# Editing a minibinder against a type 11 methyltransferase

The starting design was a 94-residue minibinder whose four helices sat against a largely hydrophobic, mostly helical patch of a type 11 methyltransferase from Eubacteriales. The structures and binding effects described here are a prediction model's estimates, and none was measured.

Target sequence: MEEIVYLNMVKMECNHWWYKGRREIISKLLNLYLSPDMKILDAGCGAGGNMVFLEKYGSVMGIDISPEMVEHCKKIGLMARRESVTRLSFEDQSFDLVLCLDVLEHLENDQKALEELKRVLRPGGLLLITVPSFSWLWGRHDELNQHYRRYDSGELQQILQSAGFQVERSTYFNFFLLPPVWLVRKLGRMLPAFGGKTDFQFGCGRLNLFFYAVMKLEAVLMDYVNLPIGVSQLILARKKESSP

Starting binder sequence: MKEEVRQIQLFFLQEMINATEDEEIKEKLKEVKKKIEEEYTKKTFHAYFDLLREIFEKIQEAEGPTEHAEEEEEVFDFYFGMAGALAKALFPDE

Predicted complex (target, then binder):
Amino acid sequence: MEEIVYLNMVKMECNHWWYKGRREIISKLLNLYLSPDMKILDAGCGAGGNMVFLEKYGSVMGIDISPEMVEHCKKIGLMARRESVTRLSFEDQSFDLVLCLDVLEHLENDQKALEELKRVLRPGGLLLITVPSFSWLWGRHDELNQHYRRYDSGELQQILQSAGFQVERSTYFNFFLLPPVWLVRKLGRMLPAFGGKTDFQFGCGRLNLFFYAVMKLEAVLMDYVNLPIGVSQLILARKKESSP
Amino acid sequence: MKEEVRQIQLFFLQEMINATEDEEIKEKLKEVKKKIEEEYTKKTFHAYFDLLREIFEKIQEAEGPTEHAEEEEEVFDFYFGMAGALAKALFPDE
């Protein structure tokens, strides 16, 4: 059972429209800001799906709290360690780019995590963060994933600026999903089948291709504009070069 | 792209049908779903958004002023405003 859940999570990262779409968006954004031969940290790397595409930009190290995810990364040839983002073993200023994708909402102390992410990042280095948007979108998904919070308009930007980062870009994604999801919640309750098998059924088949195509459209739109709303938020921030 | 948007609209229509206990709203959702299943045109594309706007407005009237009502309204106005641009892209011949 545990192995089946683990294998399904790995398959989901590889094939599910949400993960594939997020990678599309991140890849388009990073191409505008990156140079070759970067040292990269994926903080909360999961099964390593983002690390694979990041290797074209340089050397990639992953960390995750799940020993199963770290072992999976190692099995497929990726560099990974079991660590918490709130206490990293890396030296100060070791990385040019740090990713922290859908991690902060799981932490009771997101400030401690940001301190560590800033510490390991070189001055002028880049931090890429994704988080769930808007406290008023809180639902069973957040409870099932044991989230502490969702981030309201401008909140993450202010936290990052106070921590010594300059925001280079801020955009939302999953724009087209937000209003229908909200309406479904308000009309009744959204009861995913749980306690049965897994969330594996979500995003299989033809719907997976259709949702992925919509996220690709969003990625194209982001070449021209930042999206002002969405189920998730993306911020690219730069560590300020001046020391305190 | 057109067919992907059609399937997304059908998916959410079915999810709303499953979620609601309001029989009038449920019947309107089923009617729009059937129209989209039968023929996907600019008119049926917009019928989806017209119905979602109607439902959104009914919910806001029923709930009255809430802490988040203004932000929700801004989000939905932007979403509904984008429907026209998407319709032009999907149905360029009207």
């Amino acid at each position: 059972m545990e192995e089946i859940v683990y294998l399904n999570m790995v398959k989901m990262e590889c094939n599910h429209w949400w993960y594939k779409g997020r990678r599309e968006i991140i890849s388009k954004l990073l191409n505008l800001y990156l140079s070759p031969d970067m040292k990269i940290l994926d903080a909360g790397c999961g099964a390593g799906g983002n690390m694979v595409f990041l290797e074209k930009y340089g050397s990639v190290m992953g960390i995750d709290i799940s020993p199963e995810m770290v072992e999976h990364c190692k099995k497929i040839g990726l560099m990974a360690r079991r660590e918490s983002v709130t206490r990293l073993s890396f030296e100060d200023q070791s990385f040019d780019l740090v990713l922290c994708l859908d991690v902060l909402e799981h932490l009771e102390n997101d400030q401690k995590a940001l301190e560590e992410l800033k510490r390991v990042l070189r001055p002028g280095g880049l931090l890429l963060i994704t988080v769930p948007s808007f406290s008023w979108l809180w639902g069973r998904h957040d409870e099932l994933n044991q989230h502490y919070r969702r981030y309201d308009s401008g909140e993450l930007q202010q936290i990052l600026q106070s921590a010594g980062f300059q925001v280079e870009r801020s955009t939302y994604f999953n724009f087209f999903l937000l209003p229908p999801v909200w309406l479904v919640r308000k009309l009744g309750r959204m009861l995913p089948a749980f306690g049965g098998k897994t969330d594996f059924q979500f995003g299989c088949g033809r719907l997976n291709l259709f949702f992925y195509a919509v996220m690709k459209l969003e990625a194209v739109l982001m070449d021209y504009v930042n999206l002002p709303i969405g189920v998730s938020q993306l911020i690219l921030a730069r560590k300020k070069e001046s020391s305190p | 792209m057109k067919e992907e948007v059609r399937q997304i609209q059908l998916f959410f229509l079915q999810e709303m049908i499953n979620a609601t206990e309001d029989e009038e709203i449920k019947e309107k959702l089923k009617e729009v779903k059937k129209k989209i299943e039968e023929e996907y045109t600019k008119k049926t594309f917009h019928a989806y958004f017209d119905l979602l706007r109607e439902i959104f407005e009914k919910i806001q009237e029923a709930e009255g002023p809430t802490e988040h009502a203004e932000e929700e309204e801004e989000v939905f106005d932007f979403y509904f405003g984008m429907a026209g641009a998407l319709a032009k892209a999907l149905f360029p011949d009207e």

On binder helix 1, Ile8, Phe11 and Phe12 covered the area around target Pro180, Phe210 and Phe211. Helix 3 lay across target Trp182, Leu183 and Leu187, with binder Glu63 forming a salt bridge to target Lys186. Helix 4 ran from target Trp136 toward Phe175 and Pro228.

## Step 1: F12W

F12W was predicted to stabilize binding. The original phenylalanine on helix 1 rested against target Leu177, Pro180, Val181 and Phe211. Tryptophan kept those neighbours and also reached target Val184 and Phe202, so its larger ring probably filled this hydrophobic site more completely. The variant became the running best.

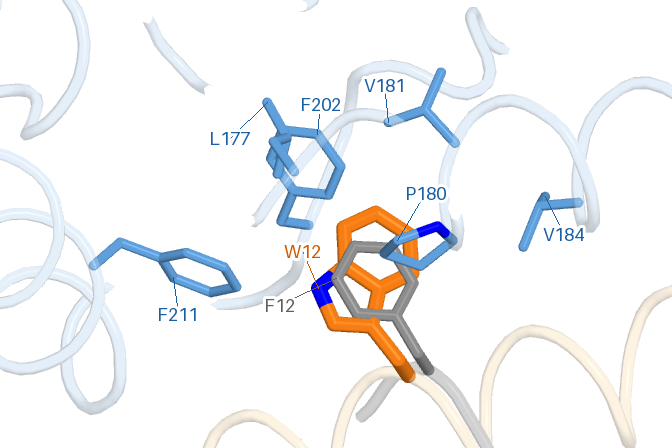
F12W beside target Leu177, Pro180, Val184, Phe202 and Phe211, with the old side chain gray, the new one orange and target residues blue. Here and below, any dashes link polar atoms that lie close in one sampled model; the text counts only contacts that most of the models share.

## Step 2: F76M

F76M gave a worse predicted binder. On helix 4, methionine touched target Pro179 and Trp182 just as phenylalanine had, and binder Glu72 gained a salt bridge to target Lys186. The contacts therefore did not explain the loss, though a flat, rigid ring may suit proline and tryptophan better than a flexible chain. Phe76 stayed.

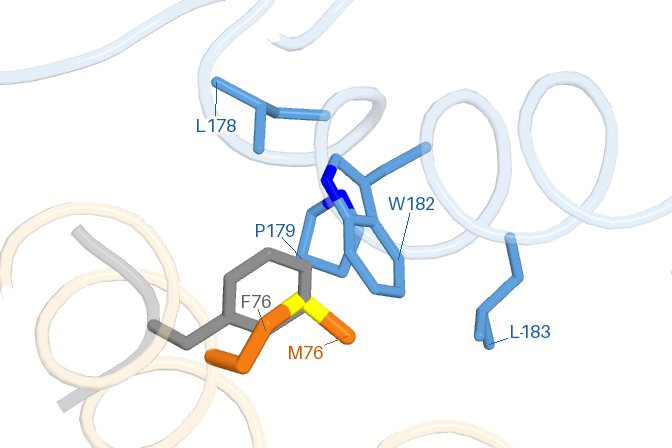
F76M with target Leu178, Pro179, Trp182 and Leu183.

## Step 3: Y48F and F78Y

The variant with Y48F and F78Y was modelled as a far worse binder than the running best. Binder position 48, on helix 3, lost its glancing contact with target Pro180. On helix 4, Tyr78 stayed against target Pro228 and Ile229 but left Phe175.

Despite some gains elsewhere, binder Trp12 also lost target Val181 and Val184, suggesting a wider shift in fit. Neither edit could be blamed alone, and both were dropped.

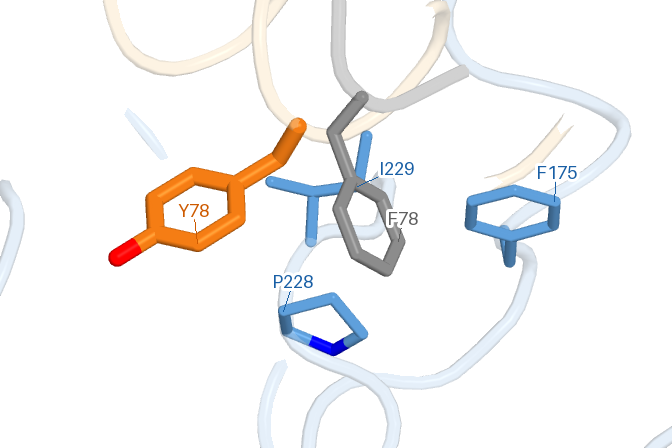
F78Y with target Phe175, Pro228 and Ile229.

## Step 4: F11Q and F56M

Compared with the running best, the binder carrying F11Q and F56M showed a large loss of predicted affinity. Binder Phe11 had met target Phe202, Leu207 and Phe211, while Phe56 on helix 3 had leaned on target Trp182.

The variant could not be placed reliably on the target, so its contacts were unknown. Removing aromatic rings from both helices, and putting a polar amide in a greasy patch, plausibly cost too much hydrophobic burial. Both phenylalanines were retained.

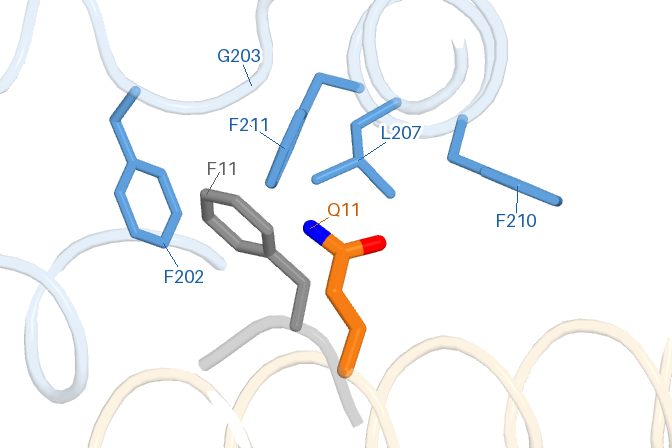
F11Q with target Phe202, Leu207, Phe210 and Phe211.

## Step 5: E72V

Once E72V was in the sequence, computed affinity was higher. The glutamate on helix 4 had lain against target Trp136 and Trp182, hydrogen bonding to the latter. Valine gave up that bond but touched both rings, and a compact nonpolar group is probably cheaper to bury there than a carboxylate.

Binder Trp12 also picked up target Leu191, and binder Ala19 reached target Arg189. The edit was carried forward.

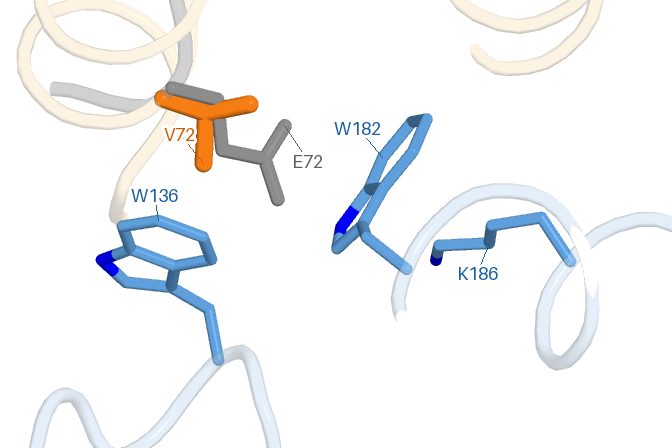
E72V with target Trp136, Trp182 and Lys186.

## Step 6: A19S

After A19S, predicted binding deteriorated. The alanine at the end of helix 1 had touched target Leu187 and Arg189, whereas serine kept only Leu187. Binder Trp12 lost target Leu191, and binder Ile55 lost target Leu187. A hydroxyl may have been poorly accommodated beside the leucine, and Ala19 remained.

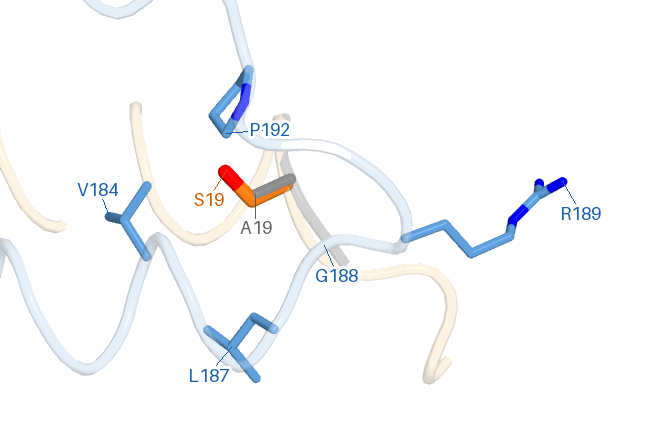
A19S with target Val184, Leu187, Gly188 and Arg189.

## Step 7: E63R

E63R was predicted to be strongly destabilizing for binding. It replaced the salt bridge from helix 3 to target Lys186 with a positive charge close to that lysine. Turning attraction into repulsion was the likeliest cause, although the binder also lost contacts with target Arg189 and Leu191. Glu63 was kept.

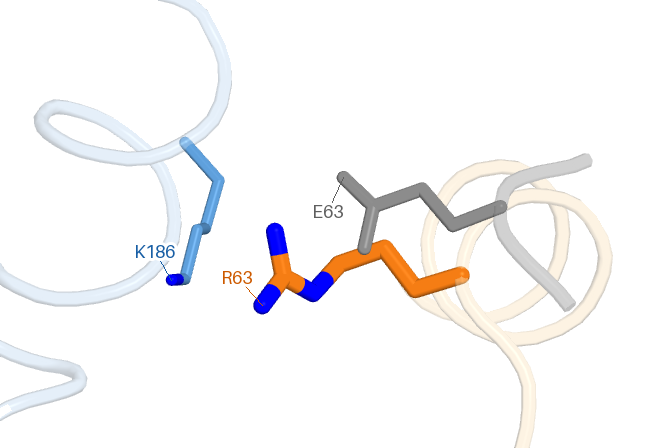
E63R next to target Lys186.

## Step 8: M1N and L52I

M1N with L52I made a far worse binder in the model. Binder Met1 had rested on target Ala213 and Leu217, where the shorter, polar asparagine found no lasting contact. On helix 3, isoleucine still met target Leu183 as leucine had, but elsewhere binder Ile8 lost target Phe211.

A loosened N-terminus or awkward branching at position 52 could each have contributed. Neither edit was retained.

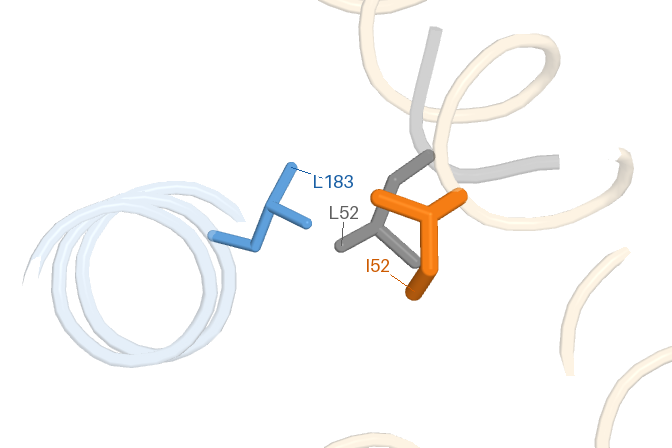
L52I next to target Leu183.

## Step 9: I8V and F78D

The variant with I8V and F78D was a better predicted binder than the running best. Valine preserved the contacts of binder Ile8 with target Phe210, Phe211 and Val214. Binder Asp78 kept target Pro228 but gave up Phe175.

Nearby, binder Glu71 gained a hydrogen bond to the backbone of target Ser153, and binder Val75 reached target Phe134. Helix 4 may have settled more favorably, but the credit could not be divided between the edits. Both were carried forward.

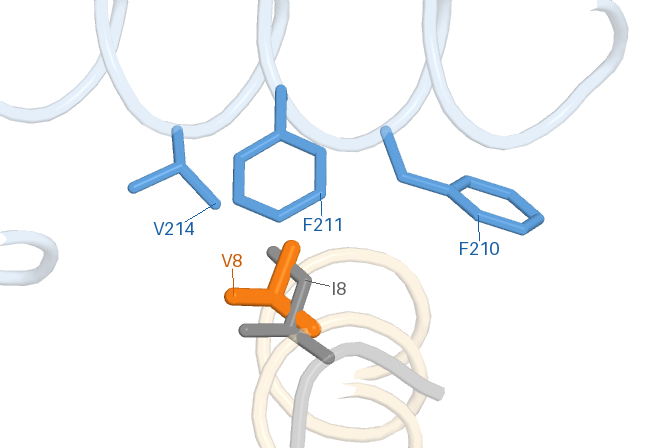
I8V with target Phe210, Phe211 and Val214.

## Step 10: H68F and A89I

Relative to the running best, the binder carrying H68F and A89I gained predicted affinity. In the loop before helix 4, phenylalanine replaced histidine against target Trp136, offering a less polar ring. Binder Ala89 had made no consistent contact, whereas isoleucine extended to target Leu221 and Tyr224.

Binder Met1 also reached target Val220, Leu221 and Tyr224, while binder Glu4 left target Phe210 and Ala213. Broader hydrophobic coverage probably helped, though neither edit was tested alone. Both joined the running best.

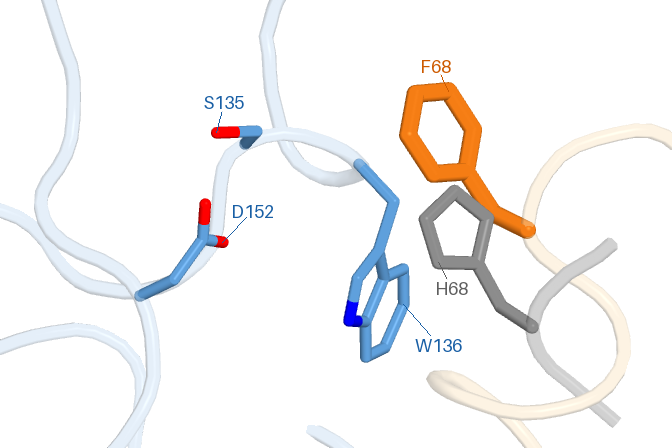
H68F with target Ser135, Trp136 and Asp152.

## Step 11: E21D and Y79F

With E21D and Y79F in place, expected affinity was lower. Binder position 21, in the loop after helix 1, had no stable target contact with either acid. On helix 4, Phe79 kept the tyrosine's contacts with target Phe175, Pro179 and Ile229.

These local contacts offered no explanation, although binder Met1 did withdraw from target Val220, Leu221 and Tyr224. Both edits were discarded.

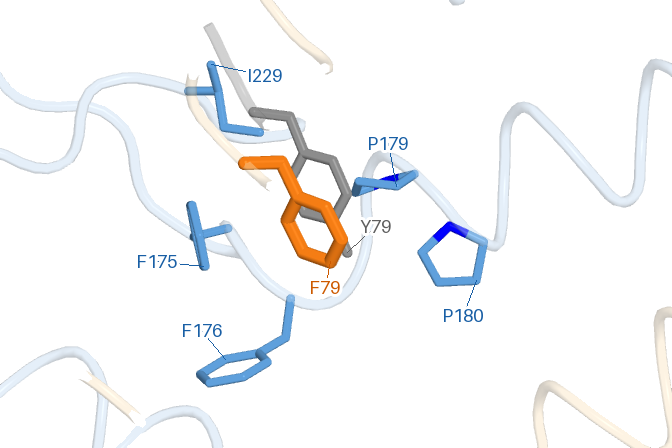
Y79F with target Phe175, Phe176, Pro179 and Ile229.

## Step 12: E21H

Modelled binding weakened after E21H. Neither glutamate nor histidine at this loop position engaged the target consistently, so the contacts left the result unexplained. An effect on the binder's own loop or charge was possible. Glu21 stayed.

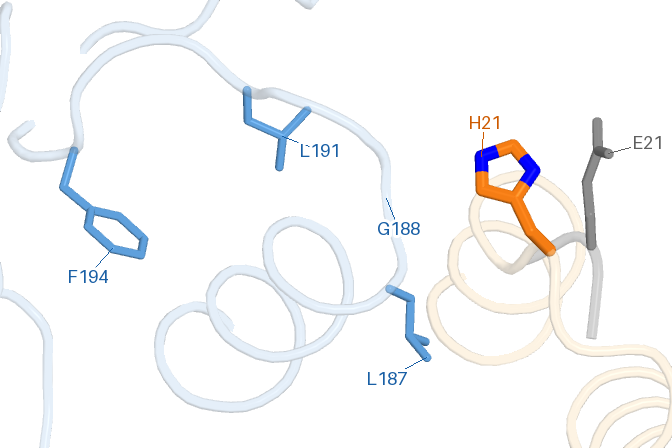
E21H with target Leu187, Gly188, Leu191 and Phe194.

## Step 13: E21V and D78E

E21V and D78E together were computed to destabilize binding severely. Binder Val21 only grazed target Leu187. Binder Glu78 kept target Pro228 and added Ile229, but binder Met1 lost target Tyr224 and binder Met82 lost target Val225.

The longer acid may have pushed its charge onto nonpolar surface, though the loop edit could also have been responsible. The running best was unchanged.

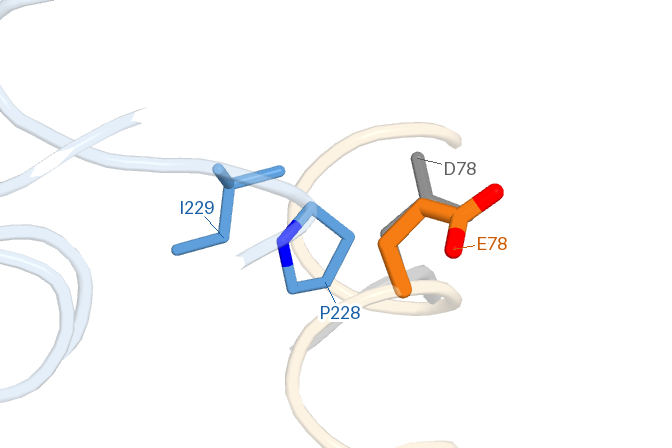
D78E with target Pro228 and Ile229.

## Step 14: W12I

W12I produced a much worse predicted binder. In the running best, binder Trp12 hydrogen bonded to the backbone of target Phe176 and nestled among target Leu177, Pro180, Val181, Val184 and Phe211. Isoleucine held only Leu177 and Pro180, and binder Met16, Thr20 and Ile55 all lost target Leu187.

The smaller side chain apparently could not span the site, and it lacked the indole's hydrogen bond donor. Trp12 was retained.

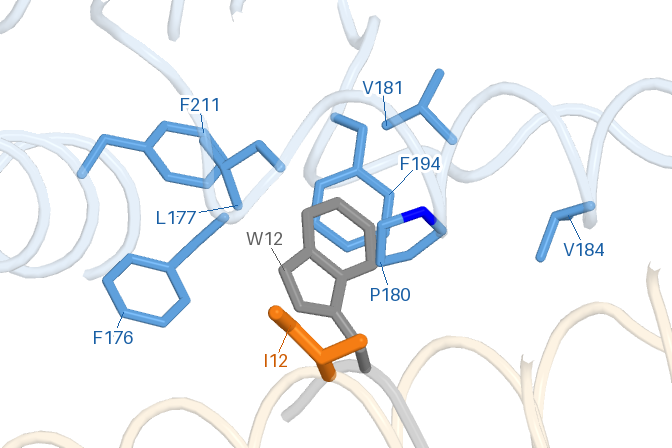
W12I with target Phe176, Leu177, Pro180, Val181, Val184 and Phe211.

## Step 15: E63G and D78E

The variant with E63G and D78E was predicted to bind far worse than the running best. Glycine removed the salt bridge to target Lys186 and may have loosened helix 3. Binder Glu78 again added target Ile229 to its contact with Pro228.

The result was consistent with a need for the salt bridge, but D78E had also been part of another large loss and was never tested alone. Neither edit was kept.

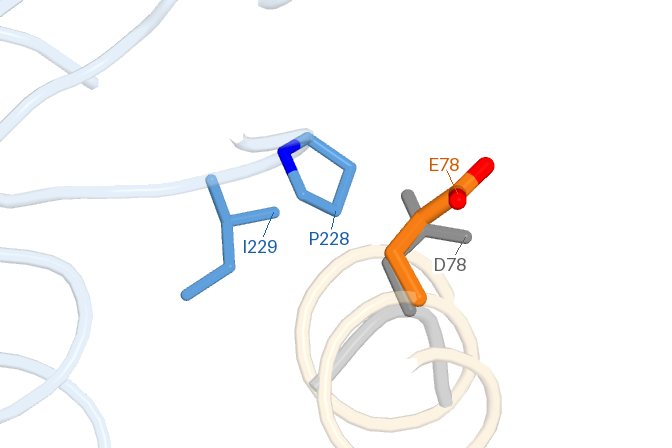
D78E beside target Pro228 and Ile229.

## The final design and what the target favors

The overall best came from step 10 and carried I8V, F12W, H68F, E72V, F78D and A89I. It was predicted to bind far better than the start, with a confidently modelled interface.

Final binder sequence: MKEEVRQVQLFWLQEMINATEDEEIKEKLKEVKKKIEEEYTKKTFHAYFDLLREIFEKIQEAEGPTEFAEEVEEVFDDYFGMAGALAKILFPDE

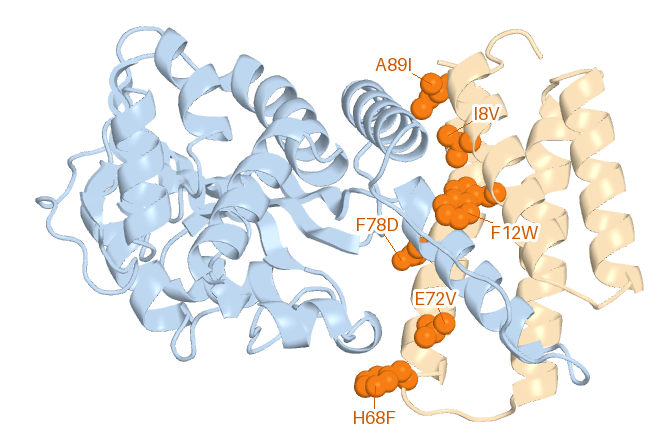
The whole final complex, with the target pale blue, the binder pale orange and side chains that differ from the start as orange spheres.

The predictions favored broad hydrophobic coverage with a well-placed charge. Single edits gave the clearest guidance: tryptophan at binder position 12 for the site around target Pro180, valine at 72 against target Trp136 and Trp182, phenylalanine at 76 over target Pro179, and glutamate at 63 facing target Lys186. They also favored keeping binder Ala19 and Glu21.

With less certainty, paired edits supported aromatic rings at binder positions 11, 56 and 68, tyrosine at 79, valine at 8, leucine at 52 and a short aspartate at 78. They also favored binder Met1 and Ile89 covering target Leu221 and Tyr224.

The predictions argued against a smaller side chain at binder position 12, a positive charge at 63, methionine at 76 and serine at 19. Polar replacements at 1 or 11, glycine at 63, and glutamate or tyrosine at 78 also looked risky, although each appeared only alongside another edit.